# A nanobody against a CopC domain

The target is a CopC domain-containing protein from an Actinomycetes bacterium: MVNKKVLTAALVVLLSLGGLPAQSHSQLVDASPRPNTTLTTSPRQVLLTFNEELIDLGGKSNVITVTNARNQRVAVGQTVVASNQLSASFSRNLAVGRYTVWWRAVSADGHPISGKYRFSITKRR

The starting binder is a nanobody (VHH): QVQLVESGGGLVQAGGSLRLSCAASGANSNLYLWTWFRQAPGKEREFVAAVNLKEDTITYLPSVKGRFTISRDNAKNTVYLQMSSLKPEDTAVYYCGGNNNYDEDYPVNVRYWGQGTQVTVSS

In silico complex, binder last:
């Protein structure tokens, strides 16, 4: 009954518990903008790097979405898969505020993983 | 309940060819996503090829691109993997996978798996 969401939820729980040994699991290993960073300029894209190759099954197999502090979607371009990286470009400059990046990726073994992180934009002083 | 059955595996010399088949049956077995994966002894399962019929896309593992071709026979509800220029490194159990439930609001994933067919490439 609850199995429709179990894989995604399990991965989120593992990440929130402060990381298990990275053995045999696909993981996000780098992100731009970086988690919990505060920028003074609008980023041009989200770029996520994983420890394994990703596969493109079409459609929404690999997705980056961004929401603002009011949980409204921020316009991003189509998610591009290249080797072990996902990217999506921002259509417009982002306003000052907090943003949440939500992501889903399918690793080379067909296993889906997902996660989220935040960054902020502030005025230059 | 969808069932996927692979066939066509076997022993072949390096440089040879094989055609694998994956037949889908059971209720709701009209798949929009057809995939091939493989698993060699002591290695993790890896993606080989996929066709997504709703998006008209075909994707290959870079190391097999140009040597392997995925194709479909709609009348037989069957997908094929034509493998050419086979190398010992292609030795593995090949698994068919698929999904029948296309929803533009849901992630694309593999929902059903076959039992696998052995391919052995001798030098």
């Amino acid at each position: 009954m609850v199995n429709k969401k179990v894989l995604t939820a399990a991965l989120v729980v593992l990440l929130s518990l402060g990381g298990l040994p990275a053995q045999s699991h696909s993981q996000l290993v780098d992100a731009s903008p970086r988690p919990n960073t505060t920028l003074t300029t609008s980023p041009r894209q989200v770029l996520l790097t994983f420890n394994e190759e990703l596969i493109d099954l079409g459609g929404k197999s690999n997705v980056i979405t961004v929401t603002n502090a009011r949980n409204q979607r921020v316009a991003v371009g189509q998610t591009v898969v290249a080797s072990n990286q996902l990217s999506a470009s921002f259509s417009r400059n982002l306003a000052v505020g907090r943003y949440t990046v939500w992501w889903r990726a399918v690793s080379a073994d067909g296993h889906p993983i997902s996660g989220k992180y935040r960054f902020s934009i502030t005025k230059r002083r | 309940q969808v069932q996927l059955v692979e066939s066509g595996g076997g022993l072949v010399q390096a440089g040879g060819s094989l055609r694998l088949s994956c037949a889908a049956s059971g209720a709701n077995s009209n798949l929009y996503l057809w995939t091939w994966f493989r698993q060699a002894p002591g290695k993790e399962r890896e993606f080989v090829a996929a066709v997504n019929l709703k998006e008209d896309t075909i994707t290959y593992l870079p190391s097999v691109k140009g040597r392997f071709t995925i194709s479909r026979d709609n009348a037989k509800n069957t997908v094929y993997l034509q493998m050419s220029s086979l190398k010992p490194e292609d030795t593995a159990v090949y698994y068919c996978g698929g999904n029948n439930n296309y929803d533009e609001d849901y992630p694309v994933n593999v929902r059903y798996w076959g039992q696998g067919t052995q391919v052995t490439v001798s030098s």

The site centers on the target's loop from I55 to S61, with V63, R104 and the stretch from A108 to H111 alongside. The nanobody meets it with its three CDR loops and part of its framework. Numbering is sequential along each chain, with no antibody scheme applied.

Every structure and outcome here is computed, not measured. Each candidate makes substitutions in the current lead, initially the starting nanobody, and is compared with it.

## CDR3 and CDR2 near target L57, K60 and R104

Problem: Is N109Y likely to improve, impair or maintain binding?

Solution: It likely impairs predicted binding. The binder's N109, in CDR3, only grazes target L57 and R104. With tyrosine there, the complex has no reliable placement, so we can't tell what the ring touches.

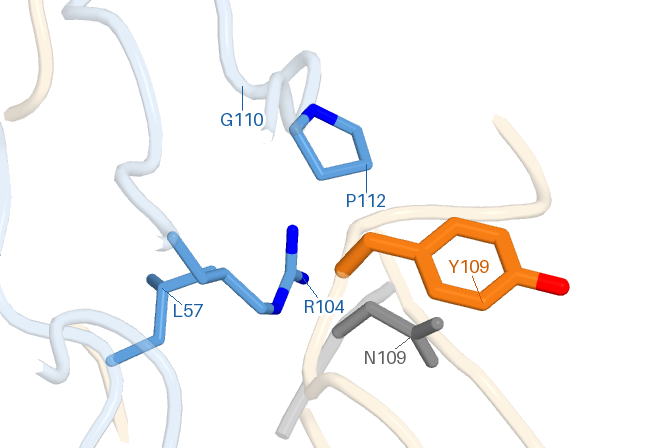
N109Y near target L57, R104, G110 and P112, with the old side chain gray, the new one orange and the target blue. Dashes in these pictures mark polar contacts in a single prediction; a bond that most other predictions lack is treated as absent in the text.

Problem: Would ordering T59Q with N109L give me a better binder?

Solution: No, a worse one is predicted. The binder's T59, in CDR2, hydrogen-bonds to the backbone of target D56, and the longer glutamine might overshoot it. The docking becomes uncertain, though, and leucine at 109 could equally be responsible.

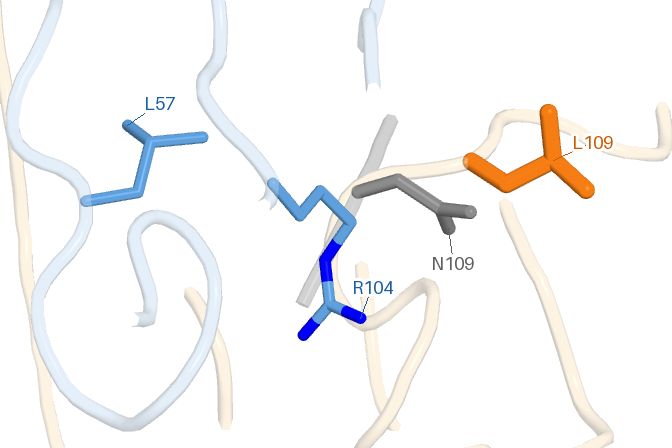
N109L near target L57 and R104.

Problem: Does the Y106W variant hold the target more tightly?

Solution: Seemingly not; its modelled grip loosens. Y106 in CDR3 just brushes target K60, yet tryptophan leaves the binding mode unresolved. So light a contact doesn't explain the loss.

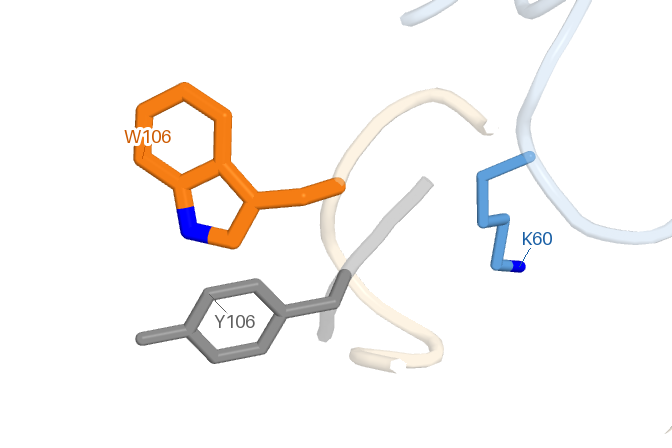
Y106W beside target K60.

Problem: Does N109W improve, impair or maintain binding?

Solution: It is expected to impair it, and no dependable complex emerges. Tyrosine, leucine and tryptophan at binder position 109 have all appeared in weaker candidates. Perhaps the small, polar asparagine suits the loop's shape better than a bulky, more hydrophobic residue.

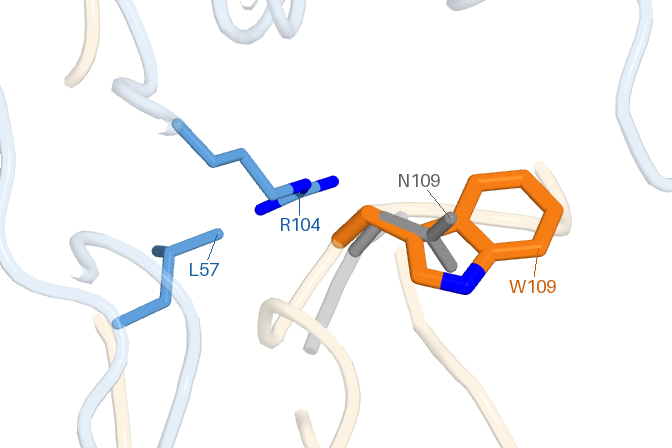
N109W near target L57 and R104, overlaid on the earlier pose.

Problem: Would A50P with P107F be a better binder to order?

Solution: No, it is predicted to be worse. The binder's A50 in CDR2 skims target L57, while P107 in CDR3 rests against target R104. Adding one proline and removing another could disturb either backbone, and the uncertain structure can't separate them.

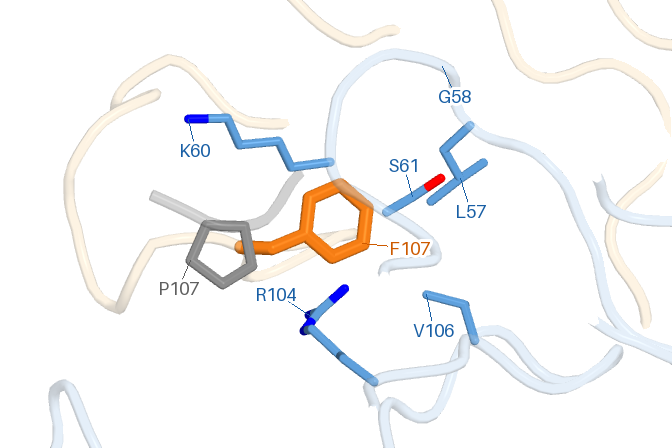
P107F near target L57, K60 and R104, overlaid on the earlier pose.

## CDR1 and CDR2 around target L57

Problem: Does the L33I variant grip more tightly?

Solution: Apparently not; the predicted hold weakens. The binder's L33, in CDR1, makes a hydrophobic contact with target L57. Isoleucine is the same size but branches nearer the backbone, and it gives no trustworthy fit, suggesting that shape matters here.

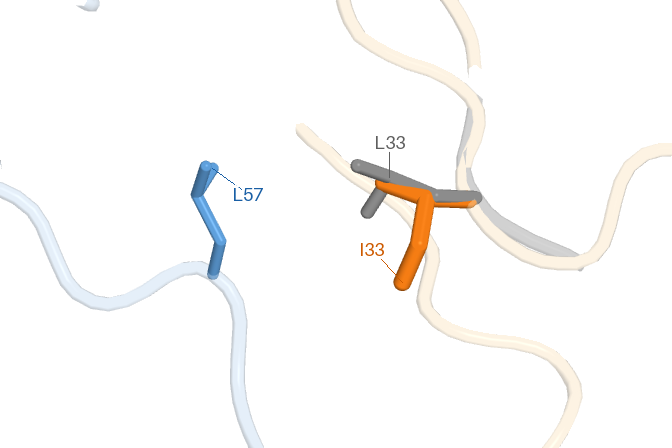
L33I beside target L57, overlaid on the earlier pose.

Problem: How is N52F with E104D likely to affect binding?

Solution: It likely impairs modelled binding. The binder's N52, in CDR2, hydrogen-bonds to the backbone of target L57, which a phenylalanine side chain cannot do. Its E104, in CDR3, bonds to target K60 through the backbone, which aspartate could in principle keep. The variant's placement is too doubtful to check.

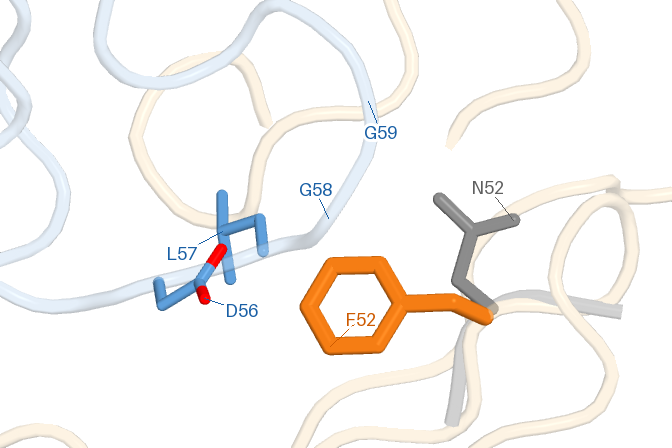
N52F near target D56 to G59, overlaid on the earlier pose.

Problem: Would ordering N52D with T59H get me a better binder?

Solution: No, expect a worse one. Both CDR2 residues hydrogen-bond to target backbone, N52 at L57 and T59 at D56. Aspartate lacks asparagine's donor group, and histidine is bulkier than threonine. Either bond might suffer, but the new arrangement stays unclear.

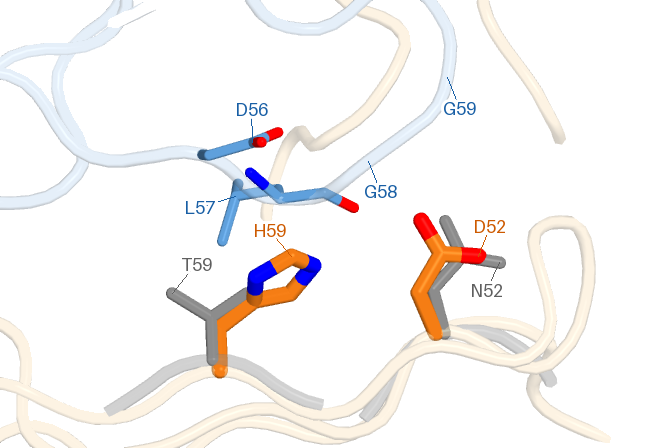
N52D and T59H near target D56 to G59, overlaid on the earlier pose.

Problem: Does the L33M variant hold on more firmly?

Solution: Seemingly not; its computed grip loosens, with no convincing docking. Flexible methionine keeps the position hydrophobic, as isoleucine did. Together they suggest that target L57 favors leucine's particular shape opposite it.

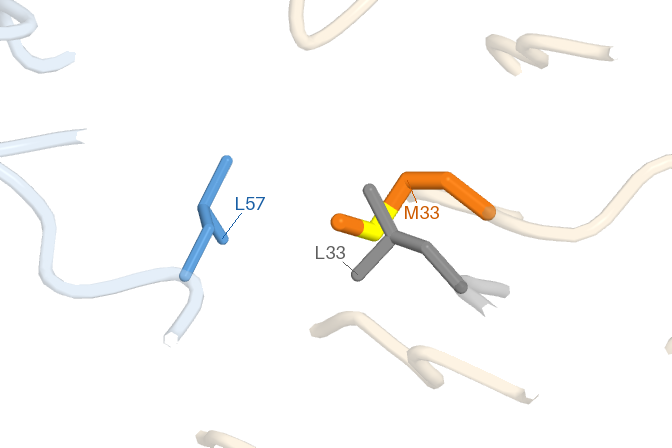
L33M beside target L57.

## CDR2 and CDR3 along target G58 to V63

Problem: Does T57S with P107Y improve, impair or maintain binding?

Solution: It likely improves predicted binding, and this becomes the current lead. In CDR2, serine grazes target G58 just as threonine did. Where the binder's P107 met only target R104, tyrosine also reaches K60 and V63. A broad ring suits valine and the long hydrocarbon stems of lysine and arginine. That is a plausible source of the gain, though the substitutions aren't tested separately.

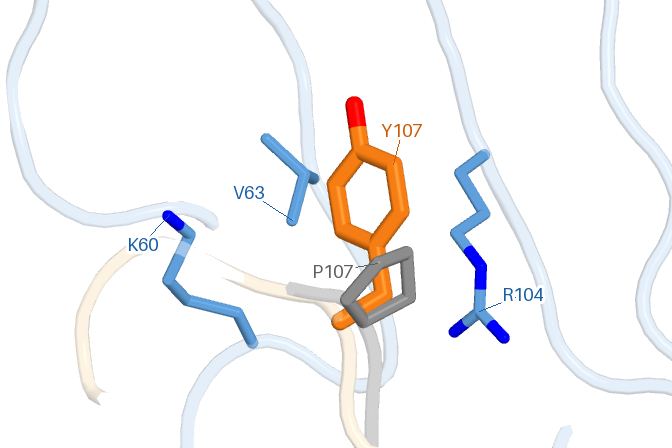
P107Y among target K60, V63 and R104.

Problem: Would ordering E55L with Y106D give me something better?

Solution: No, a far worse binder is predicted. In the current lead, E55 in CDR2 lies against target G58 and G59, and Y106 brushes K60. Aspartate might seem a natural partner for that lysine, but no reliable complex forms, and the contacts don't show which change is responsible.

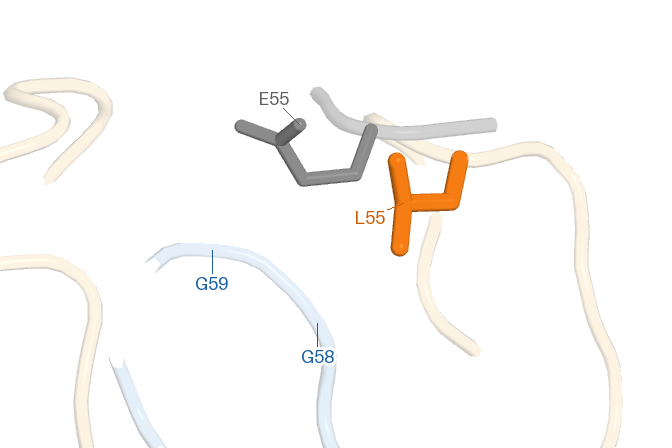
E55L near target G58 and G59.

Problem: Does the Y107I variant hold the target more tightly?

Solution: Seemingly not; its modelled grip loosens. Isoleucine keeps target R104 but loses K60 and V63. The binder's Y106 gains a backbone hydrogen bond with K60, while its E104 and V108 lose theirs, and V108 stops nestling against that lysine. Tyrosine's ring appears to help seat the surrounding loop.

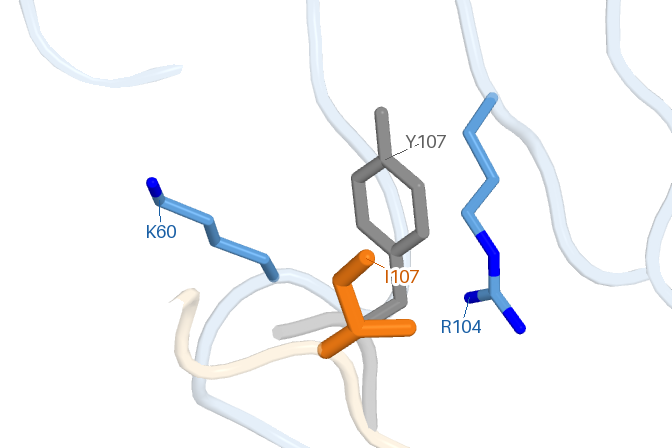
Y107I near target K60 and R104, with the earlier binder laid onto the new pose.

Problem: What is L33V with E55G likely to do to binding?

Solution: It is predicted to impair it severely. Valine shortens the side chain facing target L57, and glycine removes the one lying on target G58 and G59. Both could thin the interface, though the structure is too uncertain to confirm it.

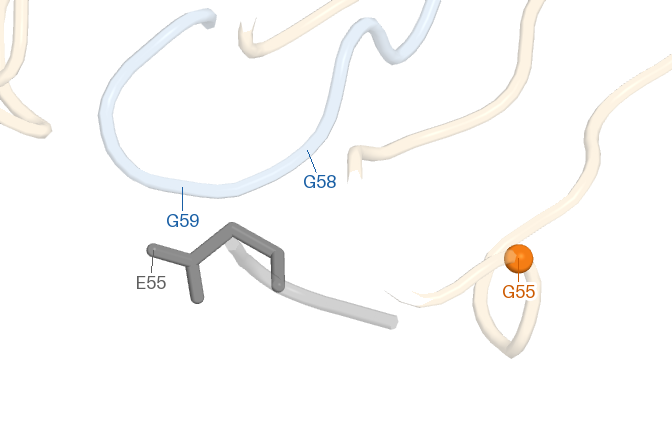
E55G near target G58 and G59, overlaid on the earlier pose.

Problem: Would L33K with Y106F be a better binder to order?

Solution: No, it is expected to be much worse. Lysine puts a charge against hydrophobic target L57, while phenylalanine drops the hydroxyl of a residue that scarcely meets target K60. The charge is a reasonable suspect, but the docking is unresolved and neither change is isolated.

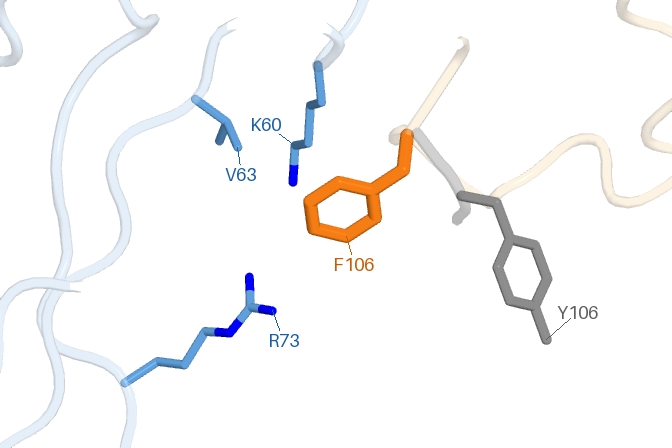
Y106F with target K60, V63 and R73.

Problem: Does the variant with D105S and Y106F grip more tightly?

Solution: Apparently not; its predicted hold weakens sharply, with no credible placement. The binder's D105 formed a salt bridge with target K60 at the start, but in the current lead it only grazes it, like Y106. Losing a nearby negative charge may matter, yet these faint contacts don't account for so large a drop.

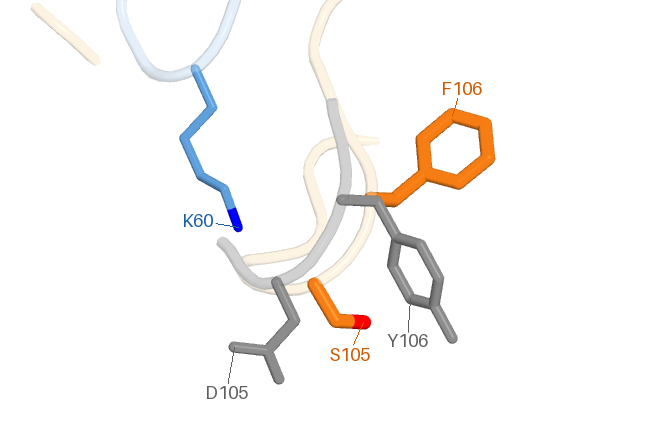
D105S and Y106F beside target K60, overlaid on the earlier pose.

Problem: Does E55A with Y106E improve, impair or maintain binding?

Solution: It likely improves computed binding and becomes the current lead. Alanine keeps the contact with target G58 and gives up G59. Glutamate at 106 still only brushes target K60, and the binder's E104 loses its backbone bond there. Attraction to the lysine is conceivable, but aspartate appeared in a much weaker pair, and the contacts leave this gain unexplained.

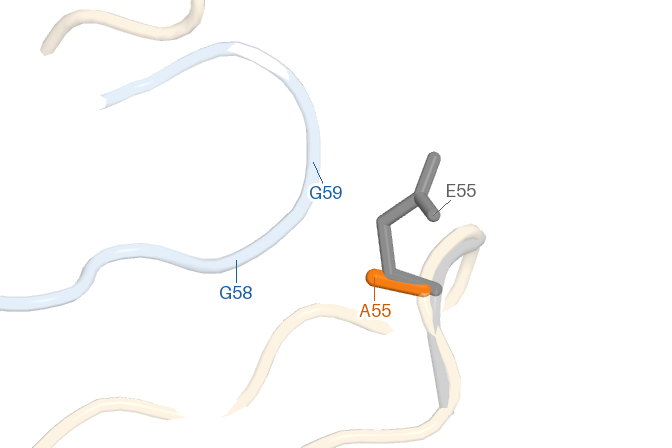
E55A near target G58 and G59, with the earlier binder laid onto the new pose.

## CDR3 facing target R104, K60 and L57

Problem: Would ordering Y107K give me a better binder?

Solution: No, a worse one is predicted. Like isoleucine, lysine retains only target R104, losing K60 and V63, and the binder's V108 again loses its backbone bond with K60. A new contact between binder T59 and target D56 doesn't compensate. Lost coverage could explain both variants, with lysine adding charge beside two positive residues.

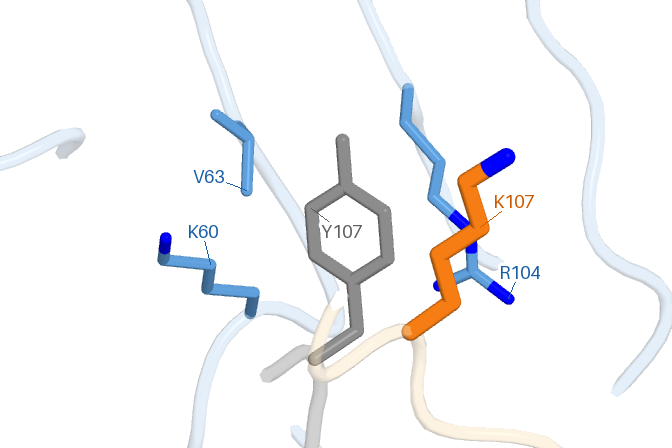
Y107K among target K60, V63 and R104.

Problem: Does the V110I variant hold on more firmly?

Solution: Seemingly yes; its modelled grip tightens, making it the current lead. The binder's V110, in CDR3, only skims target L57, whereas isoleucine, one carbon larger, settles against it. Framework residue F47 loses its own L57 contact, but the closer hydrophobic fit appears to outweigh that.

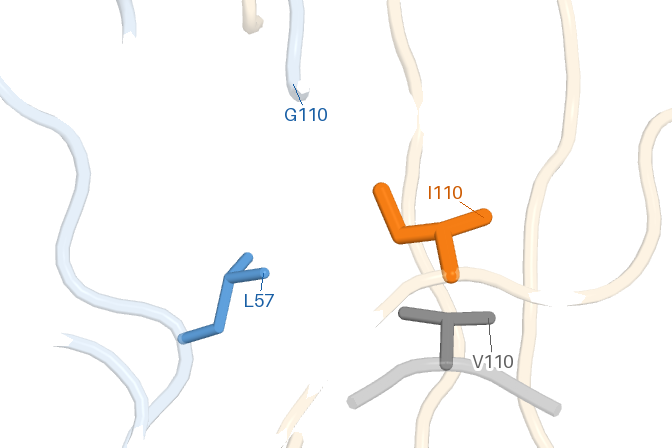
V110I near target L57 and G110.

## What this target wants

The best design carries E55A, T57S, Y106E, P107Y and V110I: QVQLVESGGGLVQAGGSLRLSCAASGANSNLYLWTWFRQAPGKEREFVAAVNLKADSITYLPSVKGRFTISRDNAKNTVYLQMSSLKPEDTAVYYCGGNNNYDEDEYVNIRYWGQGTQVTVSS

Its predicted binding is far better than the starting nanobody's, with moderate confidence in the interface.

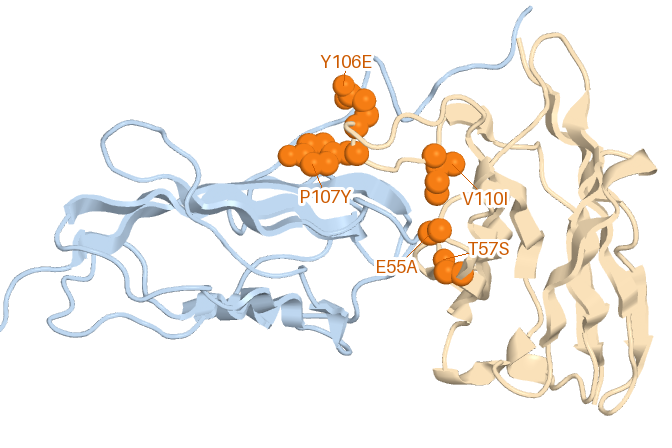
The final complex, with the target pale blue, the binder pale orange and the changed side chains as orange spheres.

The predictions favor a close hydrophobic fit around target L57, supplied by binder L33, V108 and I110. At binder position 107 they favor tyrosine, spanning target K60, V63 and R104. Binder N52 and T59 provide short polar side chains that hydrogen-bond to the target loop's backbone. A55, S57 and E106 are compatible, though each arrives with another substitution.

The framework, never varied, also carries the interface. Binder F37 and F47 lie against target I55, while R45 and F47 hydrogen-bond to the backbones of target D109 and A108, respectively.

The predictions argue against replacing binder L33, even conservatively, against large aromatics at 109, and against isoleucine or lysine at 107. Changes at 52 and 59 also look risky, although they appear only in pairs.